User: The target is translation initiation factor IF-1 from Verrucomicrobiota: MSRPGHIEEDGIVCEVRSECVCVVQLANGHKLWAGISRRDAGKQRLAVGDRVRVEISVYDVSRGRIVMPVRRETSDDI

The starting antibody Fv, with its heavy (H:) and light (L:) chains each numbered sequentially, is: VH: EVQLQESGPSLVKPSQTLSLTCSVTGDSITNNVWSWIRKFPGNKLEYMGYISFNGETEYHPSLKSRISITRDTSKNQHYLQLSSVTTEDTATYYCANLNYGYWGEGTLVTVSA VL: DIVLTQSPATLSVTPGDSVSLSCRASQSVRTALHWYQQKSHESPRLLIKYATILLSGIPSRFSGSGSGTDFTLSINSVETEDFGMYFCQQSDSFLLTFGGGTKLEIK

Predicted complex (target, then binder):
């Protein structure tokens, strides 16, 4: 459930920039920088292709926060 | 280049519904968040609410019972409806994309008997 | 609601003067404070995002500083096209709110 002035959207990790920062692409093609805390990064590594949910400020859609937990996009690799 | 243009009636009678259209060119309205802001006589600006990528809305608490922001993605337009208007709703109404910092030209709406 | 108090209400200056405009928030907005210019009969123009980030196309004589509750917009050597209204706006919390404005006018 998103807080006031924020929305949650599904997206796919299309680039990993660091242990705490990645680029996520939404279904509409929009790309944004998405962050994860250092604590959460230690629990679950982000990988290109991961399906994530991001919390995005309505004032700044270029950035977001990754909502845990993260799910993998590829279903063929059980 | 993104451009926004407001349109609609400039005069509305009390108790009626104010209806405005924002026409957007240069980007798809499904790619961002689109806001309505009004400027009262005396230069006070008031944020009214937004419509987001997926059509979600959030409104100013004092307007929540009489405001509606909607969209038509095939026309690349979004809309403001404000019901039960009074003379205190007289203002210049802007549509805006706050992420780009782009605002429409604004349209003055006068509420008068 | 977060109240933004701008001061002074009016600044009268001669072109070439350097000025500072103040915006004070009733509670911390961190760095989520933005500055707009609005000239007569025009729409607001975004100058600075997130307290310090100058938008593309805005002259370098404009700068912003501050965080938390106290913010400043500075104009180094005011030019004739700079006269008009200046507003701050916060986006730390919904509802988004605006300051009452500072009028920059020719002396």
């Amino acid at each position: 459930m998103s807080r006031p002035g924020h929305i949650e959207e599904d997206g796919i990790v299309c680039e990993v920039r660091s242990e705490c920062v990645c680029v996520v692409q939404l279904a509409n093609g929009h790309k944004l920088w998405a962050g994860i805390s250092r604590r959460d990064a230690g629990k679950q590594r982000l990988a290109v292709g991961d399906r994530v949910r991001v919390e995005i400020s309505v004032y700044d859609v270029s950035r977001g926060r990754i909502v845990m937990p993260v799910r993998r996009e590829t279903s063929d690799d059980i | 280049e993104v451009q926004l243009q407001e349109s609609g009636p400039s005069l509305v009678k009390p108790s009626q519904t104010l209806s405005l259209t924002c026409s957007v060119t240069g980007d798809s309205i499904t790619n961002n968040v689109w806001s309505w802001i009004r400027k009262f006589p005396g230069n006070k600006l008031e944020y009214m609410g937004y419509i987001s990528f997926n059509g979600e809305t959030e409104y100013h608490p004092s307007l929540k019972s009489r405001i509606s922001i909607t969209r038509d993605t095939s026309k690349n337009q979004h809309y403001l409806q404000l019901s039960s208007v009074t003379t205190e709703d007289t203002a210049t109404y802007y549509c805006a994309n706050l992420n780009y910092g782009y605002w429409g030209e604004g349209t003055l709406v006068t509420v008068s008997a | 609601d977060i109240v933004l108090t701008q001061s002074p209400a009016t600044l009268s200056v001669t072109p070439g003067d350097s000025v500072s405009l103040s915006c004070r928030a009733s509670q911390s907005v961190r760095t989520a404070l933005h500055w707009y210019q609005q000239k007569s009969h025009e729409s607001p123009r975004l100058l600075i995002k997130y307290a310090t980030i100058l938008l593309s196309g805005i002259p370098s004589r404009f700068s912003g500083s501050g965080s938390g509750t106290d913010f400043t917009l500075s104009i180094n050597s005011v030019e004739t096209e700079d006269f008009g209204m200046y507003f701050c706006q916060q986006s730390d919390s919904f509802l988004l709110t605006f300051g009452g404005g500072t009028k920059l006018e020719i002396k």

All structures and effects on binding here are presumably reasonable estimates from structure prediction, not measurements.

What does L:Q89L do?

Advisor: It is predicted to leave binding about the same. In CDR-L3, L:Gln89 has no steady contact with the target, whereas leucine packs against the target's Tyr59. The added nonpolar contact brings no clear benefit, so the starting design remains the current lead.

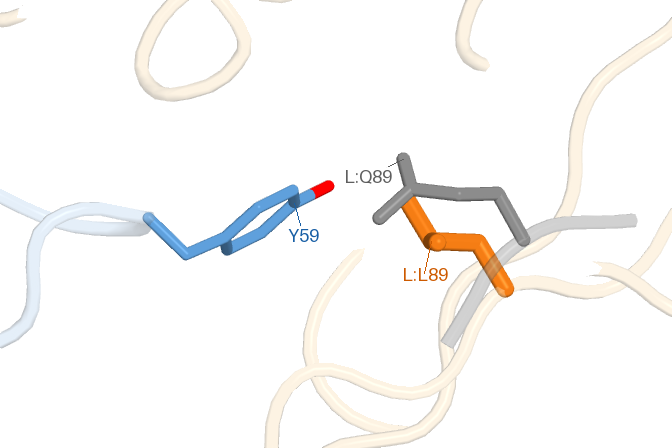
L:Q89L beside the target's Tyr59, with the old side chain gray, the new one orange and target residues blue. The close-ups each come from a single predicted structure, whose polar contacts are dashed; the text goes by what most predictions agree on, which may be fewer bonds.

User: What about H:N32F together with L:F94T?

Advisor: The pair is predicted to diminish binding and is dropped. Beforehand, H:Asn32 in CDR-H1 only grazes the target's Val61, while L:Phe94 in CDR-L3 rests on its Pro4 and Gly5. The variant has no reliable pose. Losing the ring at L:94 or adding bulk at H:32 could be responsible.

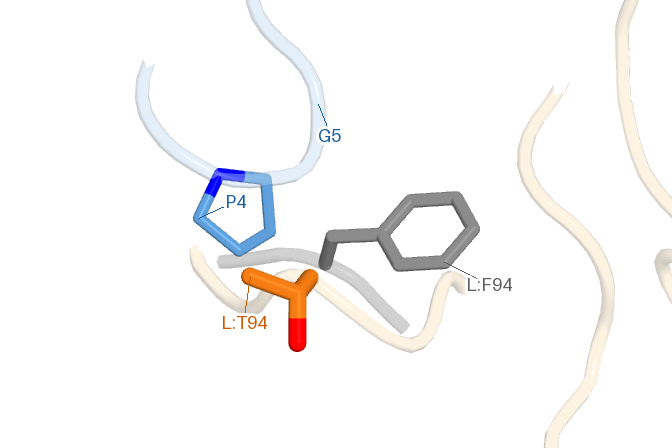
L:F94T with the target's Pro4 and Gly5.

User: How does H:F53N fare?

Advisor: Predicted binding diminishes, so the phenylalanine stays. H:Phe53 in CDR-H2 lies against the target's Ile7, Glu9, Leu26 and Val61, a mostly hydrophobic patch. With asparagine, the complex cannot be modelled confidently. A small polar amide is probably a poor substitute for a ring covering that surface.

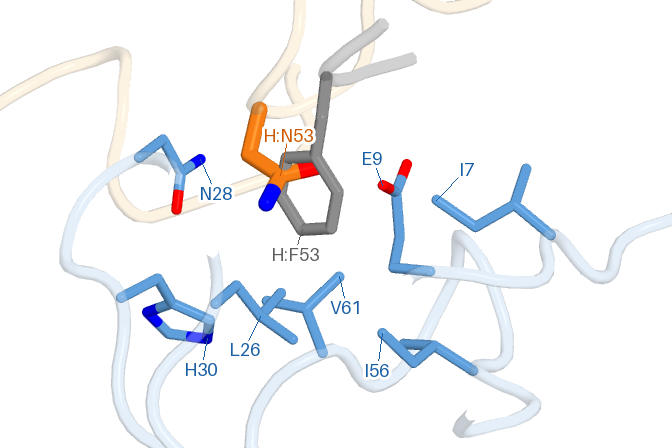
H:F53N amid target residues including Ile7, Glu9, Leu26 and Val61.

User: And H:E56W with L:K49R?

Advisor: No real change in binding is predicted, and neither is kept. Tryptophan at H:56 in CDR-H2 merely brushes the target's Ile7, as glutamate does. Framework residue L:Lys49 hardly reaches Tyr59, but arginine packs on it and forms a salt bridge with Asp60. L:His34 also gains a hydrogen bond to Tyr59. The contacts do not explain why these additions yield nothing overall.

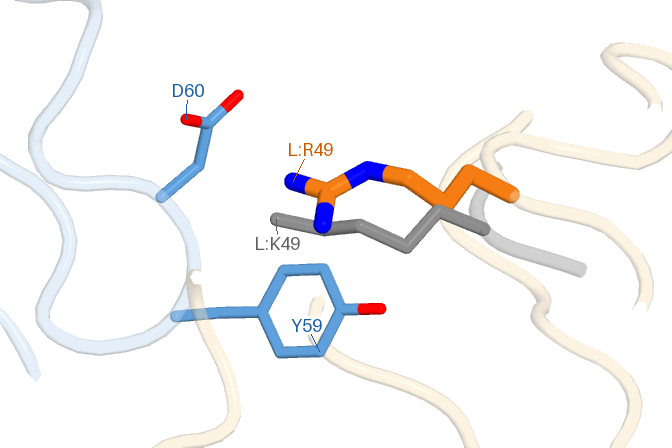
L:K49R with the target's Tyr59 and Asp60.

User: What happens with H:E56K?

Advisor: This replacement is predicted to boost binding, and it gives the current lead. Where glutamate only skims the target's Ile7, lysine packs against it and hydrogen bonds to Ser2 and the backbone of His6. Its long, flexible chain seems to suit the site, offering both nonpolar surface and a terminal hydrogen bond donor.

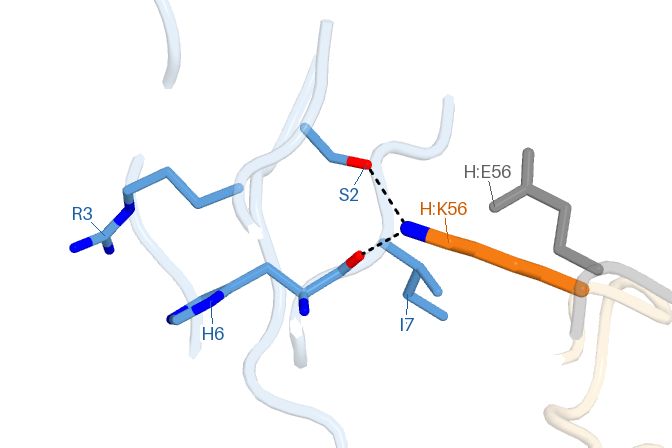
H:E56K near the target's Ser2, Arg3, His6 and Ile7.

User: Suppose the next step combines H:N32A and H:K56N.

Advisor: Together they are expected to diminish binding, so the current lead stands. No dependable pose emerges. H:Asn32 has little contact to lose, whereas H:Lys56 engages the target's Ser2, His6 and Ile7. Asparagine may be too short to do the same, although an effect of the alanine on CDR-H1 cannot be excluded.

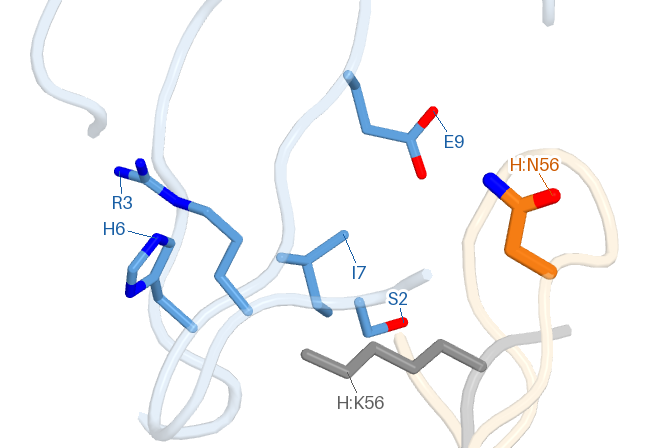
H:K56N near the target's Ser2, Arg3, His6, Ile7 and Glu9.

User: What about H:V33M plus H:N54K?

Advisor: They are predicted to diminish binding sharply and are discarded. In the current lead, H:Val33 in CDR-H1 sits against the target's Val58, and H:Asn54 in CDR-H2 packs on and hydrogen bonds to Glu9. The variant's placement is uncertain. Methionine might crowd the contact, or lysine might miss the hydrogen bond geometry despite its complementary charge.

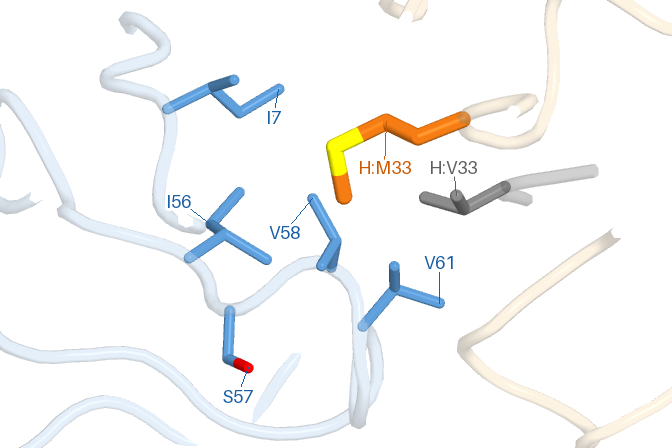
H:V33M among target residues including Ile7, Val58 and Val61.

User: What comes of H:N31Q with L:L96A?

Advisor: The prediction is a boost in binding, and both enter the current lead. H:Asn31 in CDR-H1 scarcely meets the target's Asn28 and His30, while the longer glutamine hydrogen bonds to the Asn28 backbone. In CDR-L3, alanine keeps the leucine's packing on Tyr59 and adds a hydrogen bond through its own backbone.

H:Tyr47 and H:Leu98 also gain packing on Tyr59, suggesting that the smaller side chain lets this ring settle between the chains. Neither replacement can be credited alone.

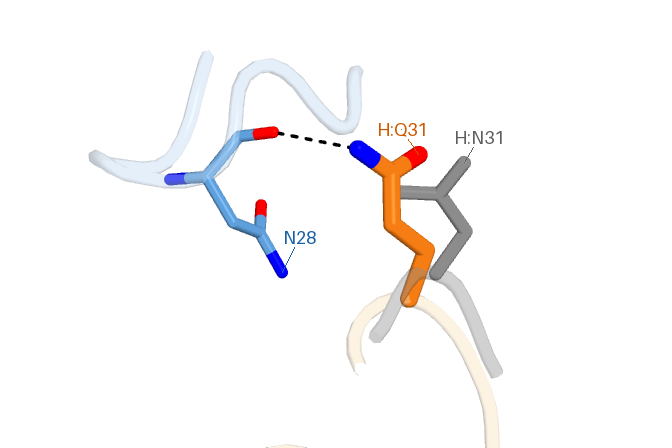
H:N31Q with the target's Asn28.

User: And L:F94Y?

Advisor: Adding that hydroxyl is predicted to diminish binding, so phenylalanine is retained. Tyrosine still packs on the target's Pro4 and makes a backbone hydrogen bond to Tyr59, but it loses the packing on Gly5. The ring may have to shift to accommodate its polar tip, at a cost the new bond does not repay.

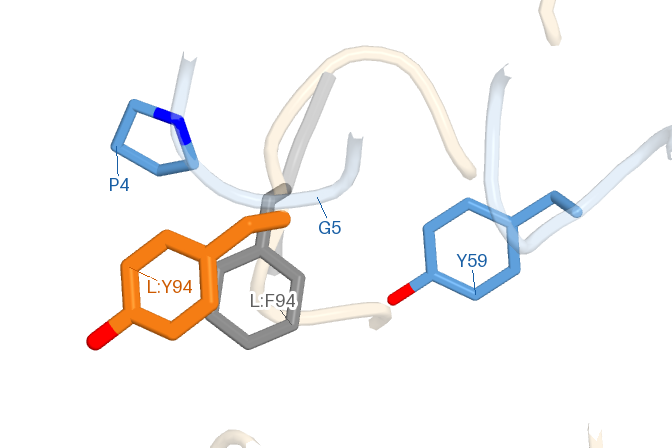
L:F94Y with the target's Pro4, Gly5 and Tyr59.

User: What does H:S52A do?

Advisor: It boosts predicted binding and joins the current lead. Serine and alanine at this CDR-H2 position both pack on the target's Ile7, and H:Asn54 now does too. Removing the hydroxyl plausibly spares a polar group from being buried against a hydrophobic side chain.

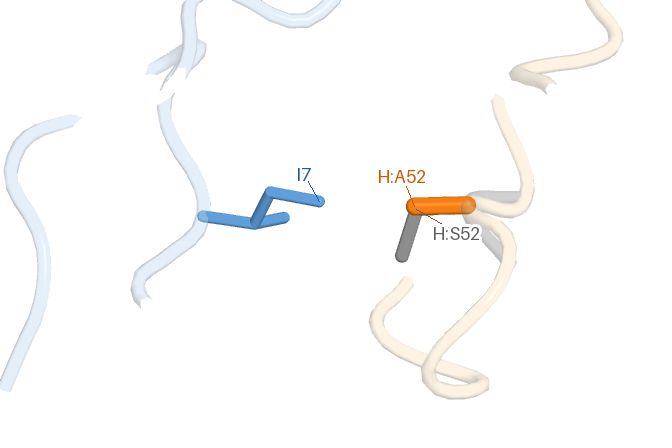
H:S52A beside the target's Ile7.

User: How about H:N32G and L:L95P together?

Advisor: Binding is predicted to get a boost, and both are carried forward. Glycine gives up the asparagine's faint touch on the target's Val61, and proline in CDR-L3 is as marginal to Tyr59 as leucine. Elsewhere, L:Phe94 gains packing on Tyr59, while H:Phe53 loses Val61 and H:Asn54 loses Ile7.

These contacts do not readily explain the gain. Glycine permits unusual backbone angles and proline restricts them, so a change in either loop's shape is a possible cause.

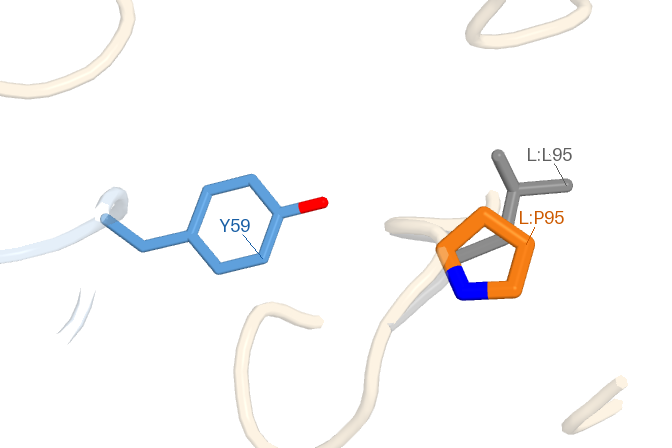
L:L95P near the target's Tyr59.

User: What is the effect of H:N54E with H:N99V?

Advisor: This step is predicted to diminish binding greatly, and it is set aside. Glutamate at H:54 loses the hydrogen bond to the target's Glu9 and hardly touches it, consistent with repulsion between like charges. H:Asn99 in CDR-H3 hydrogen bonds to the backbone of Val58, Asp60 and Val61. Valine's side chain cannot do that, and it keeps only the packing on Tyr59 and Val61.

H:Lys56 also loses its hydrogen bonds, and H:Ala52 its contact with Ile7. New packing by H:Tyr50 and H:Phe53 apparently cannot compensate, though the two replacements' shares remain unresolved.

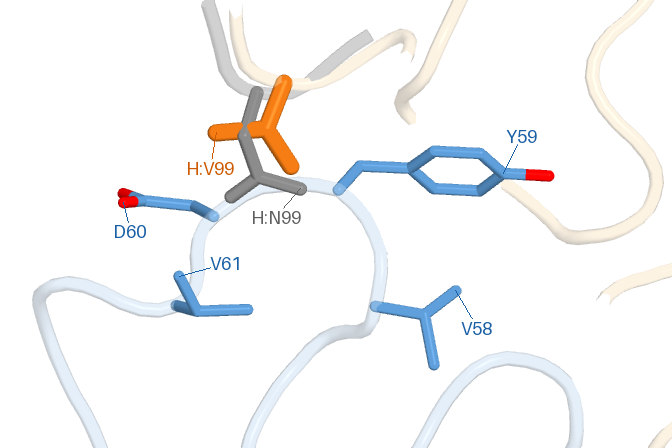
H:N99V with the target's Val58, Tyr59, Asp60 and Val61.

User: And H:E58D?

Advisor: Predicted binding holds roughly steady, so the current lead keeps glutamate. The shorter aspartate in CDR-H2 preserves the hydrogen bond to the target's Gly5 backbone but no longer packs on Pro4. H:Tyr50, H:Asn54 and H:Lys56 pick up contacts, while H:Asn99 loses its packing on Asp60. Either carboxylate seems able to serve here.

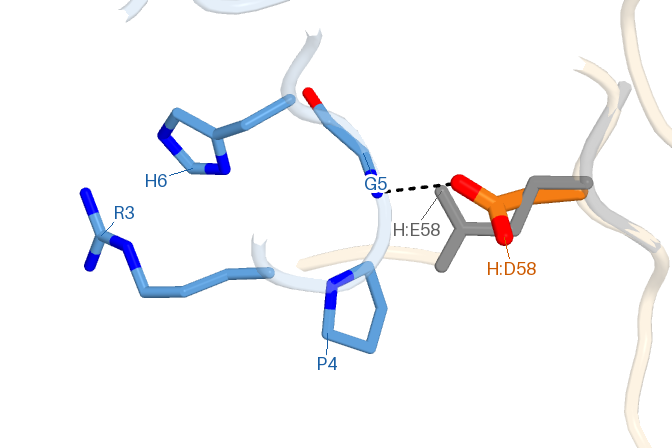
H:E58D along the target's Arg3, Pro4, Gly5 and His6.

User: What about H:A52L combined with H:E58L?

Advisor: The combination is predicted to diminish binding severely and is not adopted. No trustworthy pose is obtained. Leucine may be too bulky where H:Ala52 meets the target's Ile7, and at H:58 its side chain cannot accept a hydrogen bond from the Gly5 backbone. Either problem could contribute.

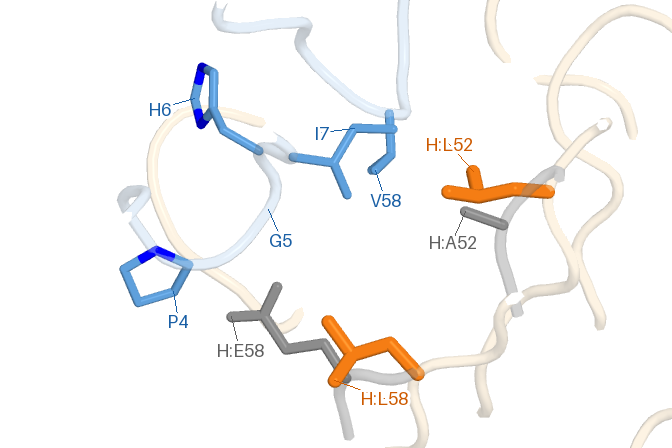
H:A52L and H:E58L near the target's Pro4, Gly5, His6, Ile7 and Val58.

User: How does L:F94L turn out?

Advisor: It is expected to diminish binding, and the current lead is unchanged. L:Phe94 packs on the target's Pro4, Gly5 and Tyr59, whereas leucine only brushes the latter two. Considering the tyrosine and threonine variants as well, this site seems to favor a flat, wholly nonpolar ring.

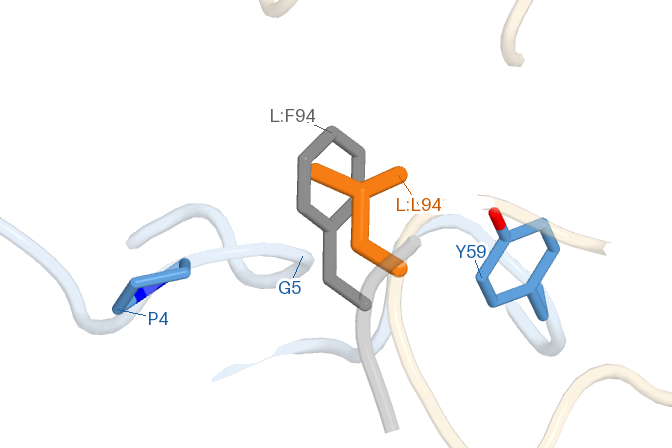
L:F94L with the target's Pro4, Gly5 and Tyr59.

User: What happens with L:S93M?

Advisor: Binding is predicted to stay much as it is, and serine remains. L:Ser93 in CDR-L3 has only a glancing contact with the target's Tyr59, and methionine makes no consistent contact. The extra hydrophobic surface apparently finds no partner.

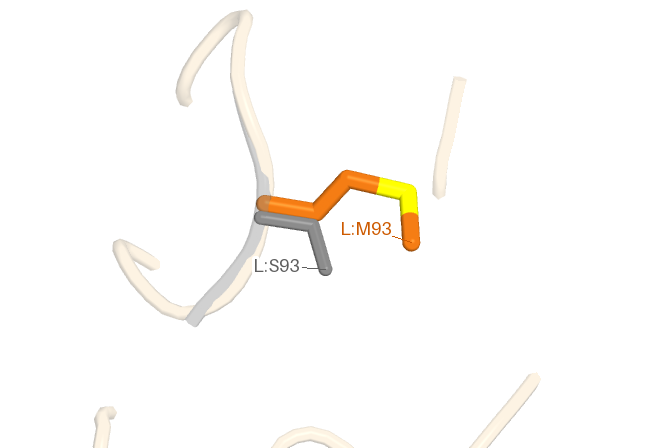
L:S93M, with no target residue close enough to be drawn.

User: And L:Y50I?

Advisor: It has little predicted effect on binding and is not carried forward. L:Tyr50 in CDR-L2 hydrogen bonds to the target's Asp60 and Arg63 and packs on Asp60, all of which isoleucine loses. These contacts may add little because water can satisfy such charged groups about as well.

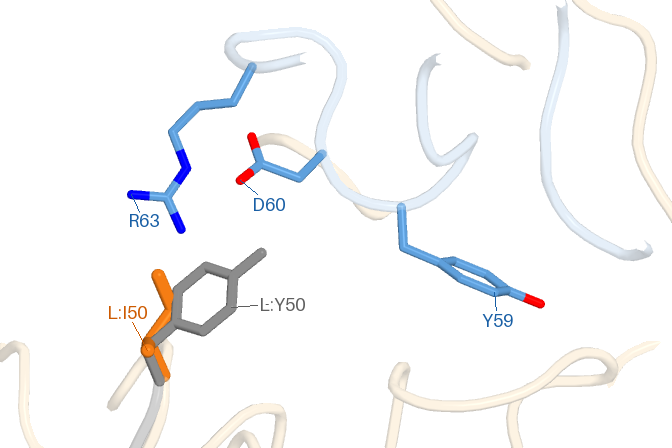
L:Y50I with the target's Tyr59, Asp60 and Arg63.

User: What does L:S91M do?

Advisor: Methionine here is predicted to diminish binding, so serine is kept. Both residues pack on the target's Tyr59 from CDR-L3, but with methionine, H:Leu98 loses its packing on Tyr59 and H:Asn99 its packing on Asp60. The larger side chain probably crowds the site and pushes the target's loop away from CDR-H3.

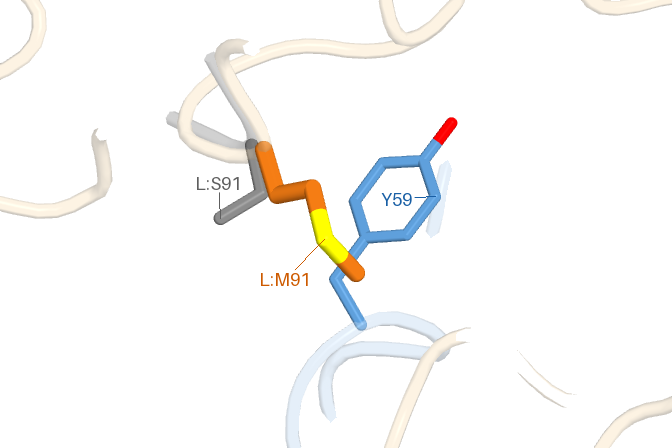
L:S91M beside the target's Tyr59.

User: Which design comes out best overall?

Advisor: The one carrying H:N31Q, H:N32G, H:S52A, H:E56K, L:L95P and L:L96A. Together these are predicted to boost binding greatly over the start, with a confidently modelled interface.

Its sequence is: VH: EVQLQESGPSLVKPSQTLSLTCSVTGDSITQGVWSWIRKFPGNKLEYMGYIAFNGKTEYHPSLKSRISITRDTSKNQHYLQLSSVTTEDTATYYCANLNYGYWGEGTLVTVSA VL: DIVLTQSPATLSVTPGDSVSLSCRASQSVRTALHWYQQKSHESPRLLIKYATILLSGIPSRFSGSGSGTDFTLSINSVETEDFGMYFCQQSDSFPATFGGGTKLEIK

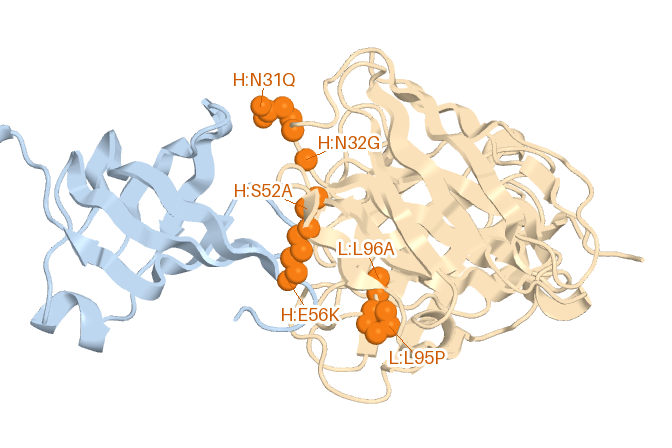
The whole final complex, with the target pale blue, the binder pale orange and side chains that differ from the start as orange spheres.

User: What does this target want from a binder?

Advisor: The predictions favor a close fit around the target's loop from Val58 to Val61. H:Val33 and H:Tyr50 cover Val58, and the amide of H:Asn99 bonds to the loop's backbone. Tyr59 is surrounded by H:Tyr47, H:Leu98, L:Phe94 and the small L:Ser91 and L:Ala96.

Along the target's N-terminal stretch, they favor phenylalanine at L:94 over Pro4 and Gly5, a carboxylate at H:58 for the Gly5 backbone, and lysine at H:56 reaching Ser2 and His6. Ile7 suits a small nonpolar residue at H:52 and a ring at H:53 that also covers Leu26. The best design pairs H:Asn54 with Glu9 and H:Gln31 with Asn28, and has glycine at H:32 and proline at L:95, though none of these is assessed alone.

The predictions argue against replacing either phenylalanine or adding bulk at L:91. On the evidence of paired replacements only, they also discourage bulk at H:33 or H:52, charge at H:54, and loss of the polar groups at H:58 or H:99. The replacements at L:49, L:50, L:89 and L:93 make little predicted difference, so gaining or losing a contact does not by itself make a design better or worse.